# Antibody substitutions against a Staphylococcus YozE family protein

Target, a YozE family protein from Staphylococcus: MRISFYDYMVDNYLEDDSKYSDLAEDMEMDLEIDEQETDVEKLREYFKSKIEKDYIMKVVEDCLEAYENDRWI

Starting antibody Fv, numbered sequentially along each chain: VH: EVQLVESGGGLVQPGGSLRLSCAASGFTINKGLIHWVRQAPGKGLEWVASIRLKRGSTYYADSVKGRFTISADTSKNTAYLQMNSLRAEDTAVYYCARGRDSNLDLDPRSLAYWGQGTLVTVSS VL: DIQMTQSPSSLSASVGDRVTITCRASQDIDDKLAWYQQKPGKAPKLLIYSADTLQSGVPSRFSGSRSGTDFTLTISSLQPEDFATYYCQQGYSSSRRLTFGQGTKVEIK

Structure prediction before any mutation:
Amino acid sequence: MRISFYDYMVDNYLEDDSKYSDLAEDMEMDLEIDEQETDVEKLREYFKSKIEKDYIMKVVEDCLEAYENDRWI
Amino acid sequence: EVQLVESGGGLVQPGGSLRLSCAASGFTINKGLIHWVRQAPGKGLEWVASIRLKRGSTYYADSVKGRFTISADTSKNTAYLQMNSLRAEDTAVYYCARGRDSNLDLDPRSLAYWGQGTLVTVSS
Amino acid sequence: DIQMTQSPSSLSASVGDRVTITCRASQDIDDKLAWYQQKPGKAPKLLIYSADTLQSGVPSRFSGSRSGTDFTLTISSLQPEDFATYYCQQGYSSSRRLTFGQGTKVEIK
């Protein structure tokens, strides 16, 4: 069973000292995100609808790529 | 409405102890971070401690490490700062604070919500 | 340790003046800089986050900018309610510490 992107980020990056931890912390506090979503294309569209700055979207794309490639759980 | 209310300040002698409380309303103390920031009379702001509520991780300024303990009680929706071995230089107004509501702009440590503060005076 | 050097420590200005306050980080902090306003006896109020983004409800006469590790708060036309002390603060992602500048007191004259 594939873990959700929300759980992946919170489980792997919340305590990490990186720009990915900033995304994990924002996602933890995001009231609109679907915490159960596993579909990378739906997630990409959600973040694109909310994020205006390209460099932030780059961080999201890096994390989605890591999620897609790293699915043990 | 998000609110933070500090309490527990007062006059204490050097070497003494106090426990400060930060009661939250309008949100639940179960995720994100709570911070303590202090301000000595006539001085600037100094970060003291933080707790990551979901994991319980704690972080301390060097000036208070080993003497202060930050904690939280989710059932009371309250964070705490236990201050032991108090010194004159710990005299300050103590604020609790929380980061912004998220809008996915990767800035979780800008402090949008502050309590009104509680005064701790450490004096002989 | 990330040090935040804020200048000037105080300034005097008249209503309508353009006011500029600067803050320098001792290392790269990306855009993770916030500006706060504090009036006597009150808690700090967040004005700017992410170096240049205005917090909700803050007047547009406040603006922030960044050049490398140098950050600037500008008040384009000072109002009577803007006489206060201003602080910068770093929230860099790899830092487990928050660090404030020493403050800039903006006074009437």

All structures and binding effects here are computed and would need confirming by experiment.

## Design 1

Heavy-chain R52L replaces a CDR-H2 arginine that touches target L14 and salt-bridges to E15 and E25. Heavy-chain L104Y replaces a CDR-H3 leucine lying against target D26, F47, K50 and I51. In which direction does the pair push predicted binding?

Upward, making this the best design so far. Heavy-chain L52 rests on target L14 and E15. The tyrosine keeps the old contacts, adds target L23 and M27, and hydrogen-bonds to D30. Its ring probably fills this partly hydrophobic pocket better, though either substitution could be responsible.

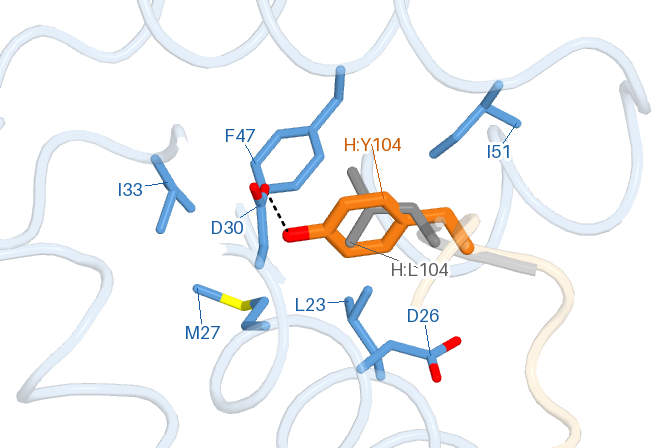
Heavy-chain L104Y, with the old side chain gray, the new one orange, and target L23, D26, M27, D30, I33, F47 and I51 blue. Throughout, dashed lines are the polar contacts of just the one model drawn; the description keeps to bonds found in a majority of the models.

## Design 2

Heavy-chain K31 in CDR-H1 hydrogen-bonds to the backbone of target E28, and the backbone of heavy-chain D105 in CDR-H3 bonds to target D26. Would K31D with D105N help or hurt the predicted interaction?

Hurt, badly, and both are dropped. The two bonds vanish, and the new aspartate meets target L31 instead. Turning a positive charge negative plausibly suits this acidic surface poorly.

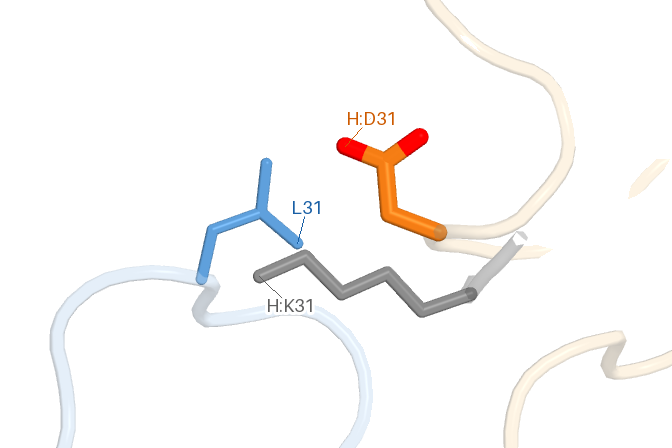
Heavy-chain K31D near target L31, with the old binder laid onto the new pose.

## Design 3

Heavy-chain L33 in CDR-H1 touches target E25. Light-chain R96 in CDR-L3 salt-bridges to that glutamate and bonds to the target backbone at L14 and D16. If L33F and R96K were the only differences from the best design so far, would predicted binding remain the same?

No, it would increase, and both carry forward. The phenylalanine still touches target E25. The lysine keeps the links to target D16 and E25, trading the L14 bond for one to S21 and contact with E15. Either side chain may fit more snugly.

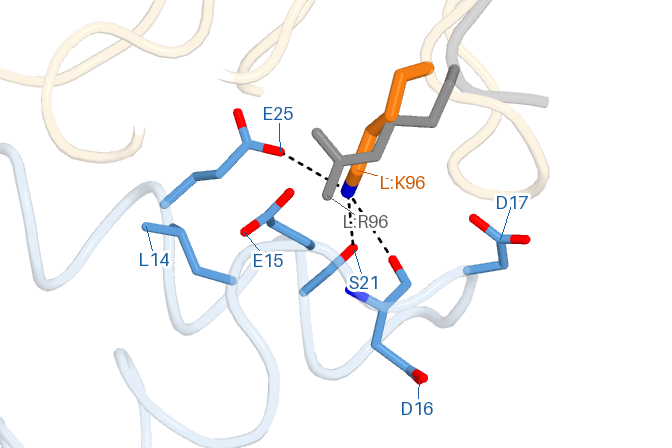
Light-chain R96K with target L14, E15, D16, D17, S21 and E25.

## Design 4

Heavy-chain G32 in CDR-H1 bonds through its backbone to target E28, while heavy-chain R109 in CDR-H3 salt-bridges to target D22 and E25. Which way do G32R and R109N move modelled binding?

Sharply downward, so neither stays. The new arginine touches target M29, but the backbone bond and both salt bridges are gone. Crowding at the glycine's site, lost charge pairing, or both could explain this.

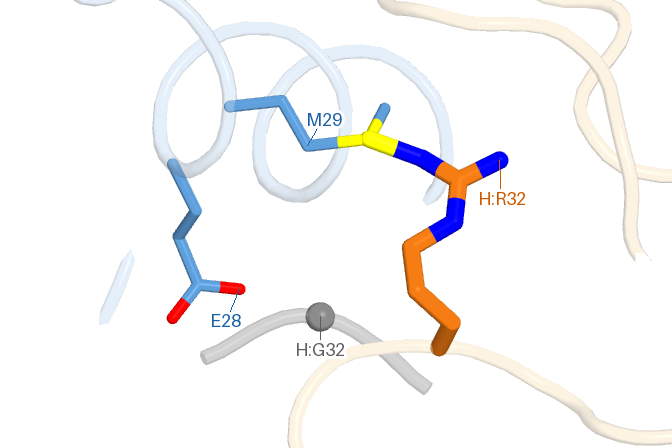
Heavy-chain G32R beside target E28 and M29.

## Design 5

Heavy-chain R55 in CDR-H2 bonds to the backbone of target V10 and salt-bridges to D11. Light-chain S95 in CDR-L3 grazes target D17. Would R55H with S95R help or hurt the computed interaction?

Neither, really, and the pair is set aside. The histidine lies against target L14 and E15, while the new arginine gains a salt bridge and backbone hydrogen bond to target D17. The effects may cancel, or both may be small.

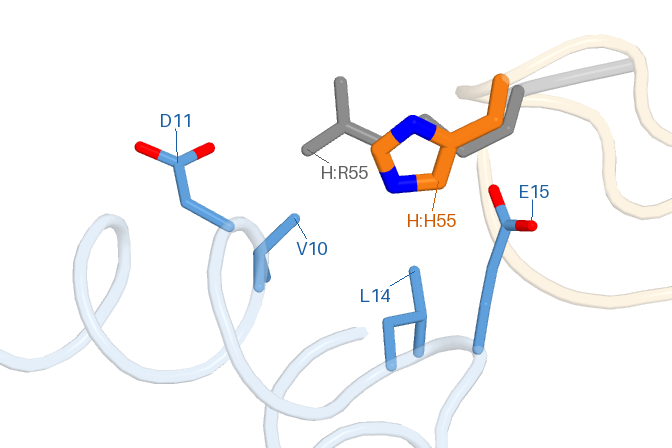
Heavy-chain R55H with target V10, D11, L14 and E15.

## Design 6

Heavy-chain R55K replaces the same arginine, the partner of target V10 and D11. With this as the only difference, would predicted binding remain the same?

No, it would rise, so R55K joins the best design so far. The lysine rests against target V10 and E15 without the D11 salt bridge, and light-chain K96 loses its bridge to target E25. The gain belongs to this substitution, but the contacts do not explain it.

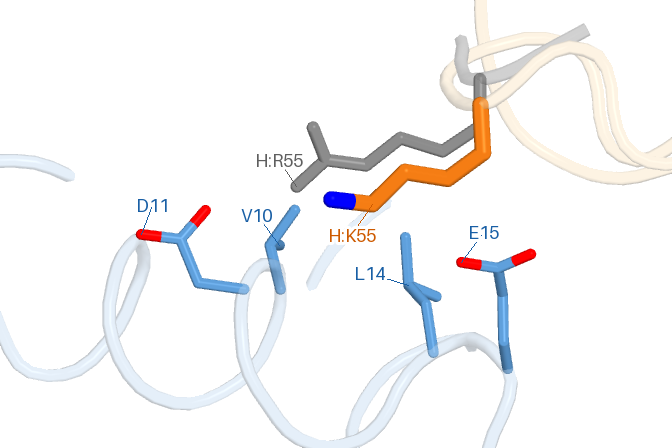
Heavy-chain R55K with target V10, D11, L14 and E15.

## Design 7

Heavy-chain D105 now only brushes target D26 and I56, and light-chain S94 in CDR-L3 grazes target D17. In which direction do D105N and S94G push predicted binding?

Nowhere; it stays put, and neither is kept. Both new residues remain peripheral, although nearby light-chain residues gain bonds. This points toward heavy-chain K31D as the likelier problem in design 2.

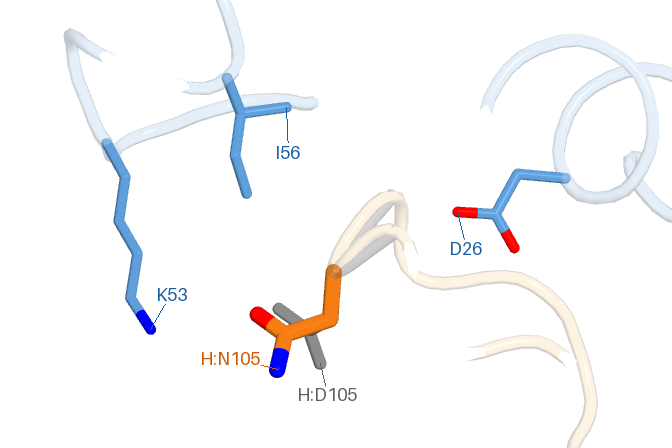
Heavy-chain D105N near target D26, K53 and I56.

## Design 8

Heavy-chain D107N changes a CDR-H3 residue that scarcely reaches target D26, and light-chain S94G again removes the serine near target D17. Would they help or hurt the modelled interaction?

Neither, so the best design so far stands. Both contacts stay faint, suggesting that removing a negative charge here matters little.

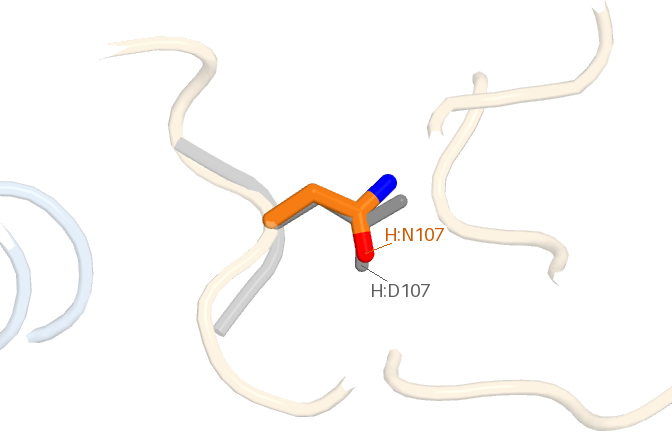
Heavy-chain D107N, with no target residue close enough to draw.

## Design 9

Heavy-chain S57 in CDR-H2 hydrogen-bonds to target E15, and heavy-chain Y104 fills the pocket around target F47, bonding to D30. With S57V and Y104T, would predicted binding hold steady?

No, it would fall steeply, and both are discarded. Valine touches target E15 but has no hydroxyl to bond with, and threonine reaches only target K50. The emptied pocket is probably the larger loss, though its effect is not isolated.

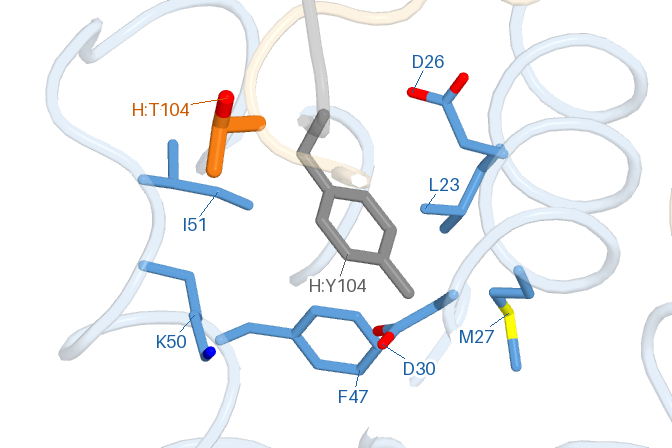
Heavy-chain Y104T with target L23, D26, M27, D30, F47, K50 and I51.

## Design 10

Light-chain S94G now comes alone, replacing the serine that skims target D17. Which way does it push computed binding?

Neither way, and the serine stays. Glycine is just as marginal. Light-chain S93 and K96 gain links to target S18, L14 and E25, so extra modelled contacts need not mean a better design.

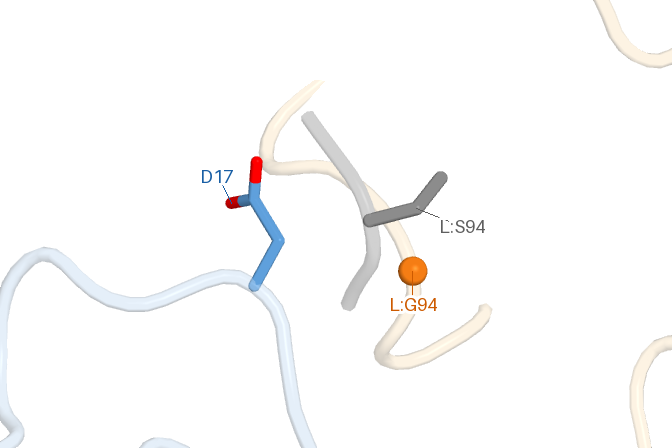
Light-chain S94G beside target D17.

## Design 11

Heavy-chain G32T replaces the glycine bonded to target E28. Heavy-chain L106N replaces a CDR-H3 leucine that nestles among target D22, L23, I56 and V59 and bonds through its backbone to D26. Would they help or hurt predicted binding?

Hurt, greatly, and neither carries forward. Threonine only grazes target M29, and asparagine hardly reaches target D26. A polar amide probably suits the leucine's largely hydrophobic site poorly, and losing the glycine may add to the damage.

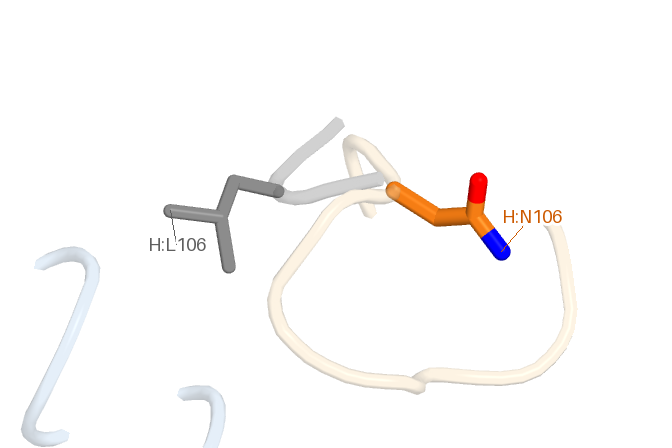
Heavy-chain L106N, with the old binder laid onto the new pose and no target residue close enough to draw.

## Design 12

Heavy-chain L52 touches target L14, while heavy-chain Y104 occupies the pocket around target F47. If L52E and Y104R were the only differences, would modelled binding remain the same?

No, it would decrease, so both are dropped. The glutamate still touches target L14 but sits near E28, a like charge. The arginine touches target K50 and salt-bridges to target E52, abandoning the rest of the pocket. Repulsion and lost packing may both contribute.

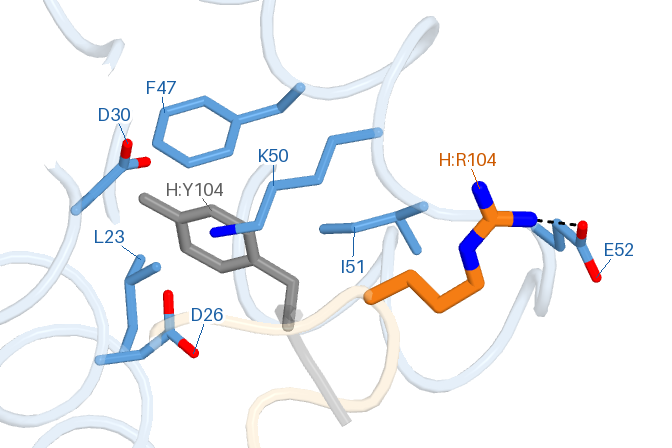
Heavy-chain Y104R with target L23, D26, D30, F47, K50, I51 and E52.

## Design 13

Light-chain R97 in CDR-L3 has no lasting contact with the target. In which direction does R97I push predicted binding?

It stays about level, and the substitution is not kept. Isoleucine makes no lasting contact either, which is probably why the lost charge matters little.

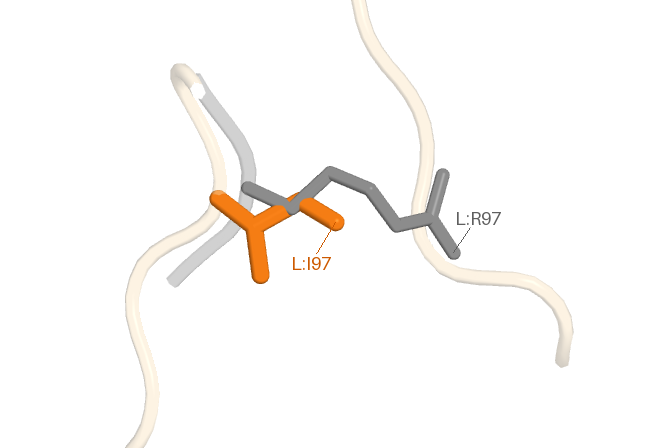
Light-chain R97I, with no target residue near enough to show.

## Design 14

Heavy-chain L52 leans on target L14, and light-chain S93 in CDR-L3 on target S18. Would L52N with S93D help or hurt the predicted interaction?

Hurt, and neither is retained. The asparagine leaves target L14 and hydrogen-bonds to E28, while the aspartate loses contact. Lost hydrophobic packing, or added negative charge near target E15, D16 and D17, could be responsible.

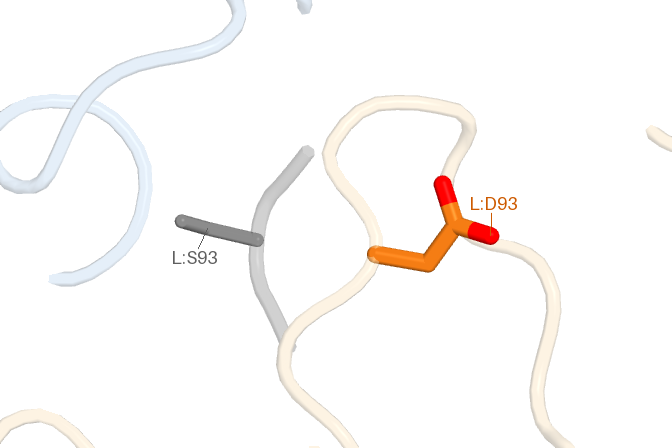
Light-chain S93D, with the old binder laid onto the new pose and no target residue near enough to show.

## Design 15

Heavy-chain G32 bonds to target E28, whereas heavy-chain R98 in CDR-H3 has no consistent target partner. With G32Y and R98L, would computed binding remain the same?

No, it would drop sharply, and both are discarded. The tyrosine just brushes target M29, the leucine stays out of contact, and heavy-chain positions 31 and 32 lose their bonds to target E28. All three glycine replacements share this loss, suggesting little room for a side chain, though none comes alone.

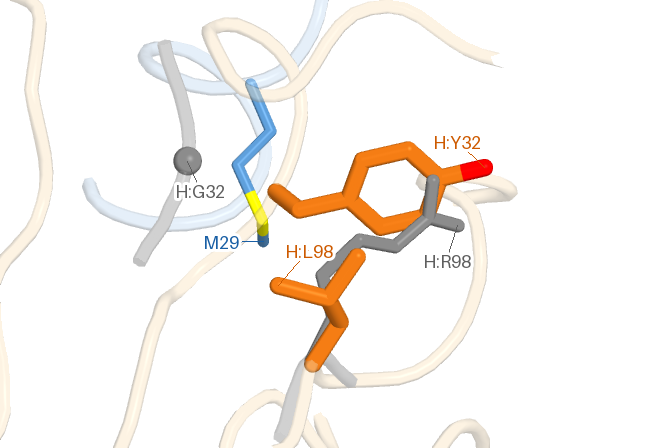
Heavy-chain G32Y and R98L with target M29, the old binder laid onto the new pose.

## The final design

Design 6 is the overall best, carrying heavy-chain L33F, R52L, R55K and L104Y plus light-chain R96K. It is predicted to bind far better than the start, and its interface is modelled with confidence.

Final sequence: VH: EVQLVESGGGLVQPGGSLRLSCAASGFTINKGFIHWVRQAPGKGLEWVASILLKKGSTYYADSVKGRFTISADTSKNTAYLQMNSLRAEDTAVYYCARGRDSNYDLDPRSLAYWGQGTLVTVSS VL: DIQMTQSPSSLSASVGDRVTITCRASQDIDDKLAWYQQKPGKAPKLLIYSADTLQSGVPSRFSGSRSGTDFTLTISSLQPEDFATYYCQQGYSSSKRLTFGQGTKVEIK

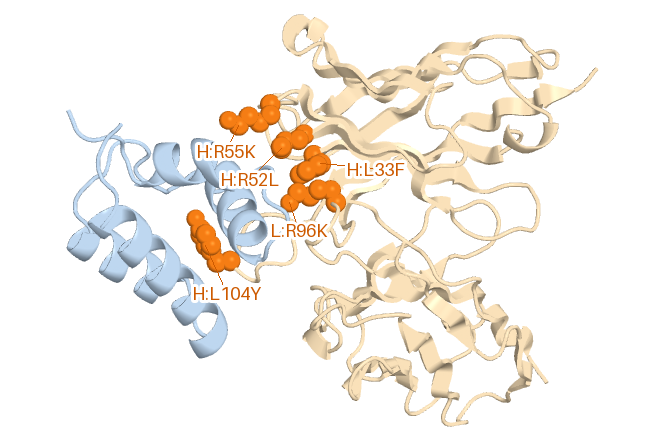
The final complex, with the target pale blue, the binder pale orange and side chains that differ from the start as orange spheres.

## What this target wants

The predictions favor hydrophobic anchors surrounded by partners for the target's acidic residues. In CDR-H3, heavy-chain Y104 supplies a large ring and a hydroxyl for target D30, heavy-chain L106 covers target L23, I56 and V59, and heavy-chain R109 pairs with target D22 and E25.

Elsewhere on the heavy chain, they favor lysine at 31 and 55, glycine at 32, hydrophobic residues at 33 and 52, and serine at 57. On the light chain, they favor serine at 93 and lysine at 96. Only the preference for heavy-chain K55 is isolated; the rest are inferred from paired substitutions.

The predictions argue against side chains at heavy-chain 32, small or charged residues at heavy-chain 104, a polar residue at heavy-chain 106, and new acids at heavy-chain 31 or 52 or light-chain 93. The substitutions tried at heavy-chain 105 and 107 and light-chain 94 and 97 appear to matter little.